# Reshaping a nanobody against YlqD

The target was the YlqD protein from Clostridia, in a sequence that may cover only one domain. The site examined here combined a helical face with neighbouring β-strands.

Target sequence: MESLTLIRPVLVKVKVTDNYKKNAIAELQDAIRRMEVDLQRLDYQEKRLTVDLEKKNPQGVAAARQHLGQERQRMEENRHKLIDRLKEVGELPLGSEVFYGKMESPVEIKVGDDWRRVLGVEIILQDGVITDIR

Starting nanobody: QVQLQESGGGLVQPGGSLRLSCAASGFDFFMYDMSWVRQAPGKGLEVVSDISFSGRRTYYADSVRGRFTISRDNAKNTLYLQMNSLKPEDTAVYYCAKEKSPGFGGDYDYRGPGTQVTVSS

Predicted complex (target, then binder):
Amino acid sequence: MESLTLIRPVLVKVKVTDNYKKNAIAELQDAIRRMEVDLQRLDYQEKRLTVDLEKKNPQGVAAARQHLGQERQRMEENRHKLIDRLKEVGELPLGSEVFYGKMESPVEIKVGDDWRRVLGVEIILQDGVITDIR
Amino acid sequence: QVQLQESGGGLVQPGGSLRLSCAASGFDFFMYDMSWVRQAPGKGLEVVSDISFSGRRTYYADSVRGRFTISRDNAKNTLYLQMNSLKPEDTAVYYCAKEKSPGFGGDYDYRGPGTQVTVSS
């Protein structure tokens, strides 16, 4: 009569609640707002840099403009990615379960155990609390 | 390709401190929640701490609350875990883990190879 200890996968899922969506949307909106402020700061810096360079080094204007343009492009792309995620969160059905992650746990098995019990373990989180282990 | 590389582990006396780092590349780090998980010898994975993509929200397991601090630097694509007042039961391999987008629902796609932390006198 022997047993073995295996390491098994455990799936973690989150239940989509009103509170889940409200909190996720608020954090995404804050992150988007921060990027909009950063874009405004970049526009101001570009305006100031261009004026200063034209007085001192007209040839440098083109190089500086190219670098600032590349940074602006990157920031706009990242802003659009956050906006797309905001739309995705808004479209999640209430009561649906979304994957949060995977982890591993030990399990002791022996002759006679149901193999499905060994695999297929899920933890369900609702508003930060484990509400189901199935 | 997604890469996570932990560092900063080592041997430390009880009561000591370590700071773990996780260098991330190959994905838009700033969009993903991250976590530290650990595995003690012969045990399963334990989620030690989580941090949201913006850094605004954090979670700590009861066993480490008040002693560990998770943080991230999205400009450097780096996740951190400051571990203070270390105890022998904190001995484990520590992994950083990336959640799978989208929509804050996620499956951890990847974890790094881990860094060993050993707390012993």

All structures and binding outcomes described here were computed, not measured. Each design was made from the parent, meaning the best design so far, and its substitutions were carried forward only if it scored above that parent. Substitutions always refer to the nanobody's binding loops, CDR1, CDR2 and CDR3.

## CDR1 and CDR2

D50M replaced an aspartate in CDR2. The starting nanobody could not be placed reliably on the target, so the aspartate had no assignable contacts. The design was predicted to bind far more tightly and became the parent. The methionine lay against target Y100, suggesting that a flexible, nonpolar side chain suited this aromatic ring better than a charge that is costly to bury.

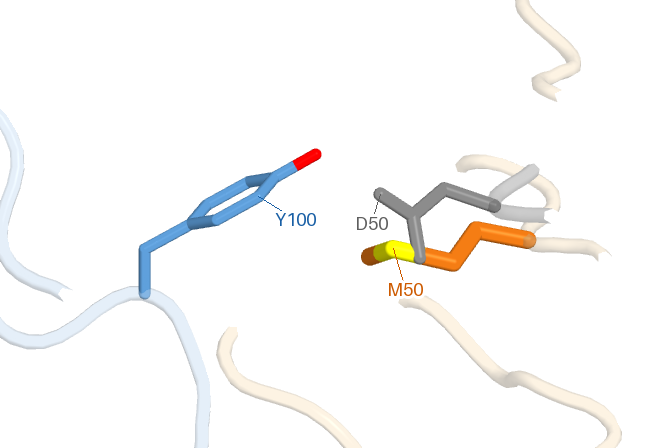
D50M beside target Y100, with the old side chain in gray, the new one in orange and the target in blue. These views use one predicted model apiece and draw its polar contacts as dashes; the text follows the consensus of the predictions, so the two can differ.

M31A/F53L changed two residues facing the helices. Binder M31 had rested on target K81, L82 and R85, and binder F53 on target E27, L28 and A31. The pair scored below the parent. The new alanine only grazed target L82 and R85, while the leucine kept target E27 and A31 but lost L28. Either smaller side chain could have been responsible.

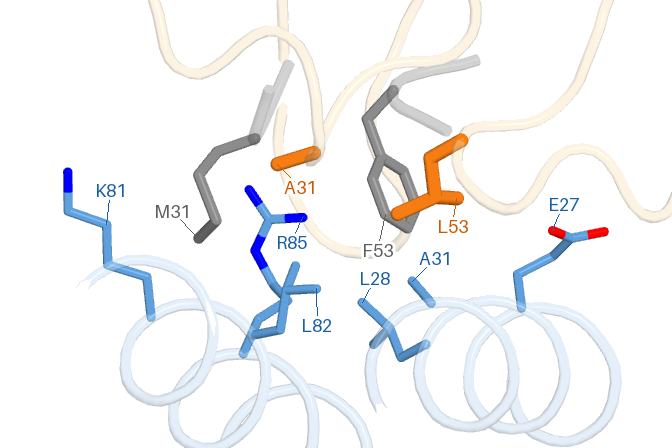
M31A/F53L with target E27, L28, A31, K81, L82 and R85.

F53L was then made alone, removing the same ring from target E27, L28 and A31. It scored about level with the parent and was not kept. The leucine only brushed target E27 and A31, while the backbone of binder P102 gained a hydrogen bond to target R85. Since leucine was tolerated, the previous loss probably came from M31A, alone or in combination.

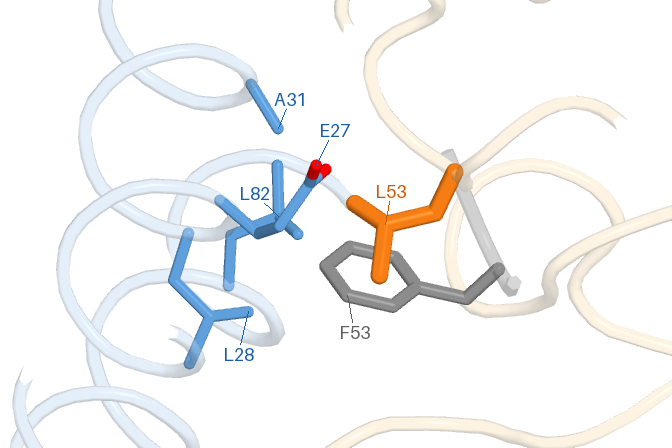
F53L with target E27, L28, A31 and L82.

## CDR3 and the strands

In P102D/D107L, the old proline had skimmed target Y20, A24, R85 and V89, and the old aspartate had no consistent partner. This design scored above the parent and replaced it. The nanobody shifted, with binder D102 forming a salt bridge to target R85 and binder L107 settling against target V12, Y100, G101 and M103. Binder K100 gained a hydrogen bond, while binder M50 left target Y100. Charge pairing and nonpolar burial were both plausible gains, but their shares could not be separated.

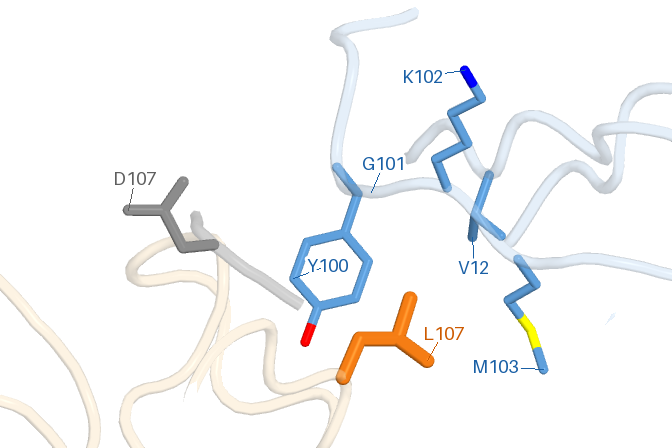
D107L with target V12, Y100, G101, K102 and M103, the old binder overlaid on the new pose.

K100P removed the lysine that had hydrogen-bonded to the backbone of target K102. Predicted binding was tighter, and the substitution was kept. The proline sat against target Y100 and G101, and both binder E99 and the backbone of binder L107 gained hydrogen bonds to target Y100. Proline restricts backbone motion, so it may have held CDR3 in a shape that fitted the strand.

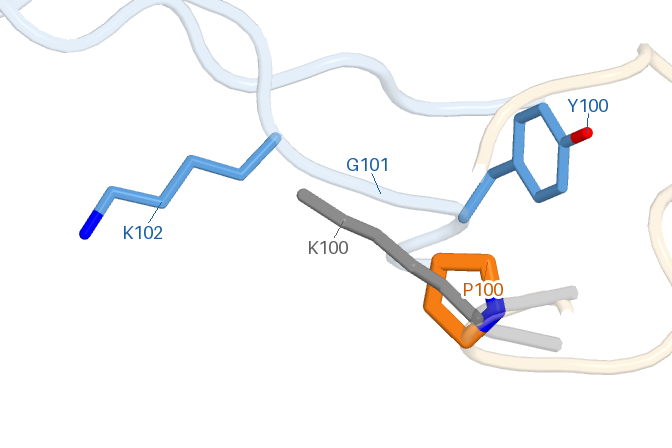
K100P with target Y100, G101 and K102.

## The helical face and the base of CDR3

F30L/E99Y altered both sides of the interface. Binder F30 had nestled among target M35, N78, K81 and L82, and binder E99 had hydrogen-bonded to target Y100. The design scored far below the parent. It had no reliable placement, so contacts could not explain the result. Either less coverage of the helices or crowding by the new tyrosine was possible.

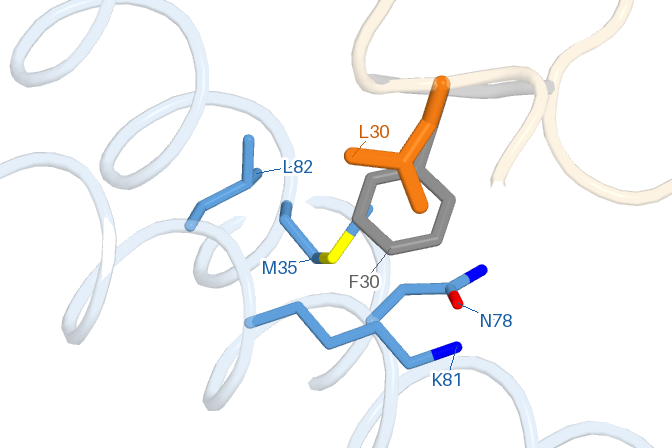
F30L with target M35, N78, K81 and L82.

F53A cut the side chain lying on target E27, L28 and A31 down to a methyl group. The nanobody was predicted to bind far more weakly, and no dependable complex emerged. As leucine had been tolerated here, the position seemed to need nonpolar bulk, though not necessarily a ring.

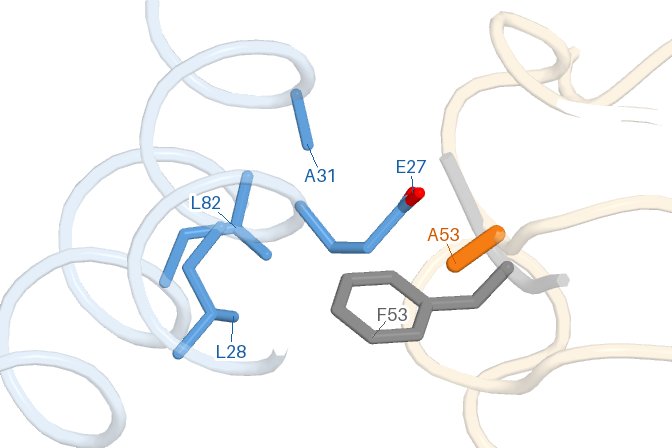
F53A with target E27, L28, A31 and L82.

## Around target Y100

P100D put a carboxylate where the proline had met target Y100 and G101. This scored far below the parent. The nanobody moved, the aspartate barely reached target F99 and Y100, and binder E99 lost its hydrogen bond. Binder R56 also ended up near target R34, another positive charge. Losing proline's constraint while adding a charge probably disturbed the fit well beyond CDR3.

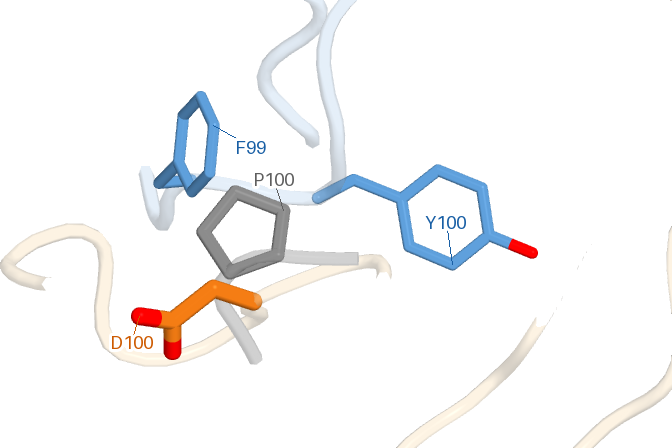
P100D with target F99 and Y100, the old binder overlaid on the new pose.

F104L replaced a phenylalanine that had only lightly touched target Y100. The design was predicted to bind more weakly. The leucine found target L125, but the backbone of binder G106 lost its hydrogen bond to target Y100. The ring may have supported the loop's shape despite making little contact itself.

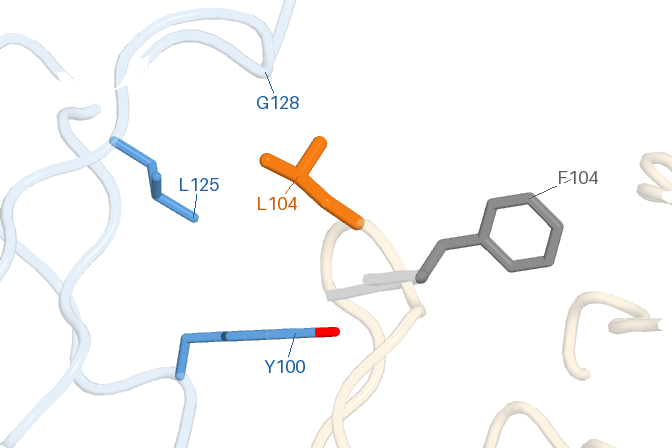
F104L with target Y100, L125 and G128.

G106V added a branched side chain to the glycine whose backbone bonded to target Y100. It scored far below the parent. Although the valine reached target K102, binder E99 and L107 lost their hydrogen bonds to target Y100, and that leucine also left target V12. Glycine allows backbone angles that valine disfavors, and the loop may have needed them.

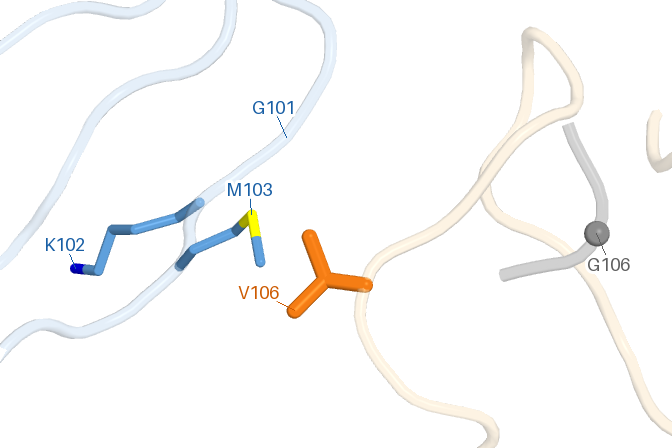
G106V with target G101, K102 and M103, the old binder overlaid on the new pose.

## Across helices and strands

M31A/L107P replaced a methionine resting on target K81 and R85 and a leucine covering target V12, Y100, G101 and M103. Predicted binding was far weaker. The alanine scarcely touched target R85, the proline kept only target M103, and the hydrogen bonds from binder positions 99 and 107 to target Y100 disappeared. Proline lacks both leucine's reach and a backbone NH, which could explain the loss, though M31A may have contributed.

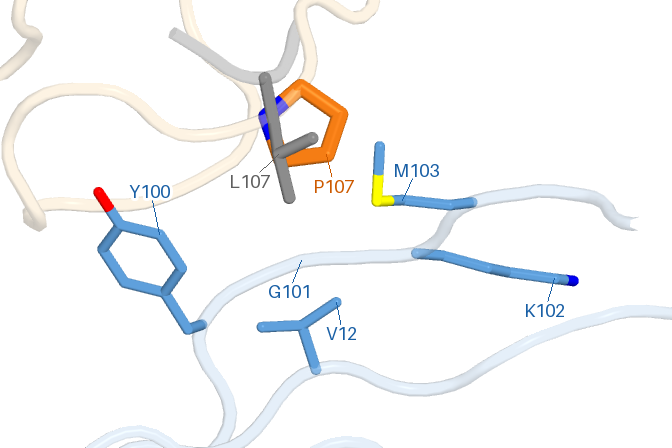
L107P with target V12, Y100, G101, K102 and M103.

F53A/S101K removed the ring from target E27, L28 and A31 and replaced a serine that had grazed target F99 and Y100. The combination scored far below the parent. The alanine's backbone bonded to target E27, and other backbone hydrogen bonds appeared, but the lysine sat near the positive target R85. Repulsion was plausible, although F53A alone had already produced a large drop.

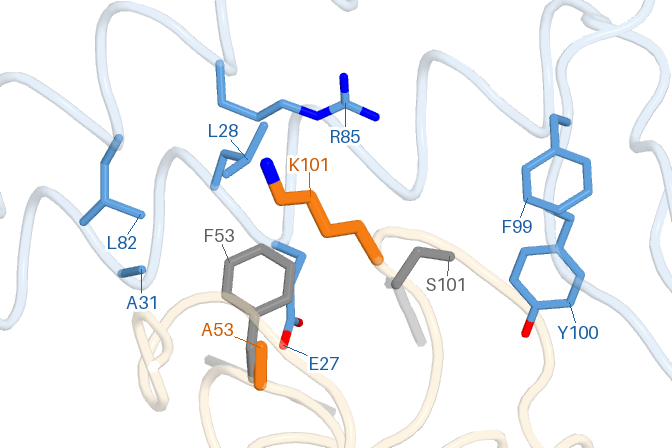
F53A/S101K with target E27, L28, A31, R85, F99 and Y100.

G103F placed a large ring where glycine had made only glancing contact with target Y100. Predicted binding was essentially unchanged, and the parent stayed. The phenylalanine lay against target V14, Y20 and Y100. There was evidently room for it, but the contacts did not explain why it brought no gain.

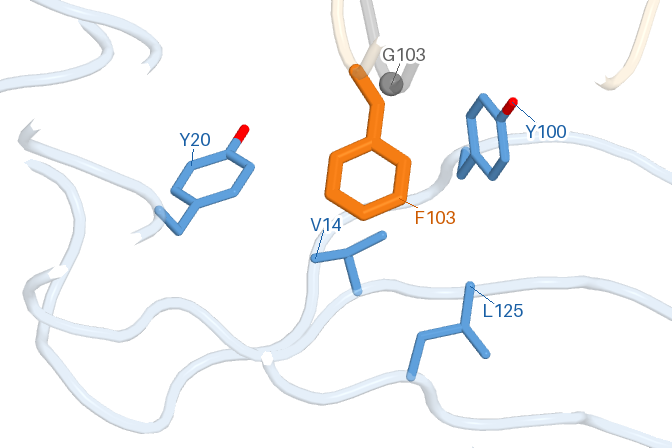
G103F with target V14, Y20, Y100 and L125.

## Around target E27 and N78

Before F30H/S52K, binder F30 had contacted target M35, N78, K81 and L82, and binder S52 had hydrogen-bonded to target E27. The design was predicted to bind far more weakly. The histidine bonded to the backbone of target N78 and kept target L82, but lost target M35 and K81. The lysine leaned on target E27 without the hydrogen bond, and the salt bridge to target D30 passed from binder R56 to binder R57. A polar ring on a largely nonpolar patch, a long side chain in a small space, or both could have been the cause.

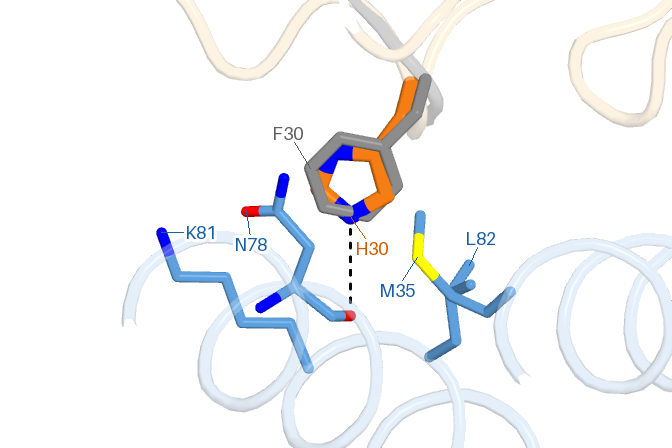
F30H with target M35, N78, K81 and L82.

S52W exchanged the serine bonded to target E27 for the largest side chain. It scored far below the parent and could not be positioned with confidence. With no contacts to inspect, crowding and loss of the hydroxyl were only inferences, though both agreed with the lysine design.

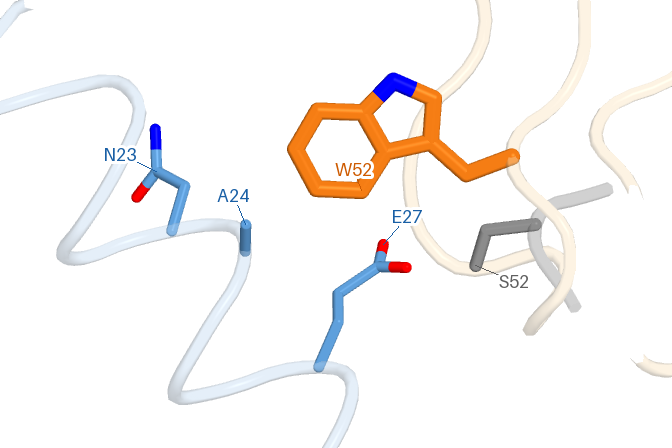
S52W with target N23, A24 and E27.

## The CDR3 backbone along the strand

P100A put a small, uncharged residue in place of the proline on target Y100 and G101. The design scored below the parent. The alanine barely met either residue, and binder E99 and L107 lost their hydrogen bonds to target Y100, although binder S101 gained contact with it. Proline had now outscored lysine, aspartate and alanine, consistent with its ring both filling space and shaping the loop.

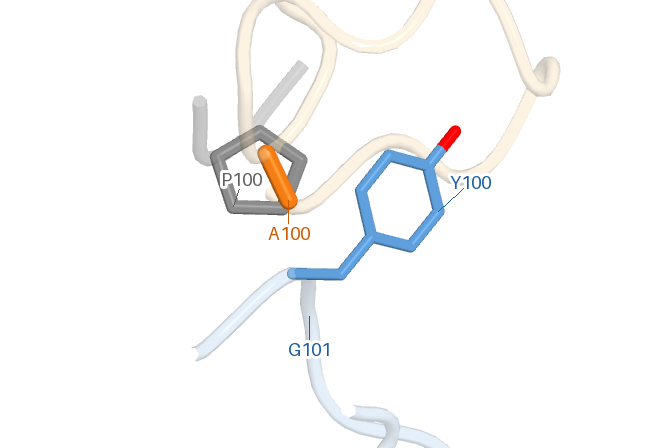
P100A with target Y100 and G101.

G106Q gave a flexible, polar side chain to the glycine bonded through its backbone to target Y100. Far weaker binding was predicted. Like valine, glutamine reached target K102 while hydrogen bonds to target Y100 were lost, here including those from binder E99 and G105. Similar results from such different side chains suggested that glycine's small size or backbone freedom mattered.

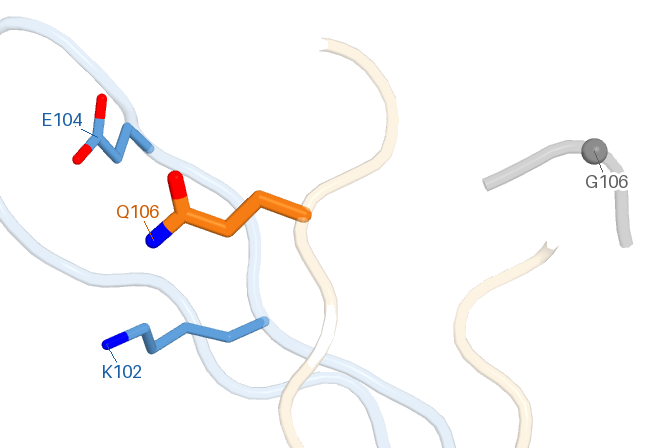
G106Q with target K102 and E104, the old binder overlaid on the new pose.

## The whole interface

The best design carried D50M/K100P/P102D/D107L. It was predicted to bind far more tightly than the starting nanobody, with a confidently modelled interface.

Final nanobody: QVQLQESGGGLVQPGGSLRLSCAASGFDFFMYDMSWVRQAPGKGLEVVSMISFSGRRTYYADSVRGRFTISRDNAKNTLYLQMNSLKPEDTAVYYCAKEPSDGFGGLYDYRGPGTQVTVSS

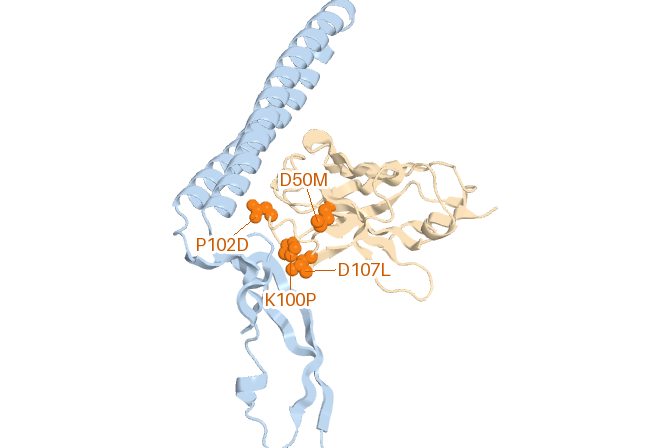
The final complex, with the target in pale blue, the binder in pale orange and the side chains of D50M/K100P/P102D/D107L as orange spheres.

On the helices, the predictions favored nonpolar bulk: phenylalanine or leucine at binder position 53 and, on evidence from paired substitutions only, binder F30 and M31. A small hydrogen-bonding residue suited binder position 52, opposite target E27. Complementary charges surrounded these contacts, with binder D28, R56, R57 and D102 pairing with target K81, D30, E27 and R85 respectively, though none was tested alone.

On the strands, they favored a CDR3 fitted around target Y100, with proline at binder position 100, glycine at 106, nonpolar leucine at 107, and hydrogen bonds from binder E99 and the backbone of binder residues 105 to 107. Methionine at binder position 50 and phenylalanine at 104 were also preferred when tested, despite little direct contact in the final complex.

The predictions argued against alanine at binder position 53, bulk at 52, aspartate or alanine at 100, a side chain at 106 and possibly a positive charge near target R85. Added side-chain contacts did not compensate when the hydrogen bonds around target Y100 were lost.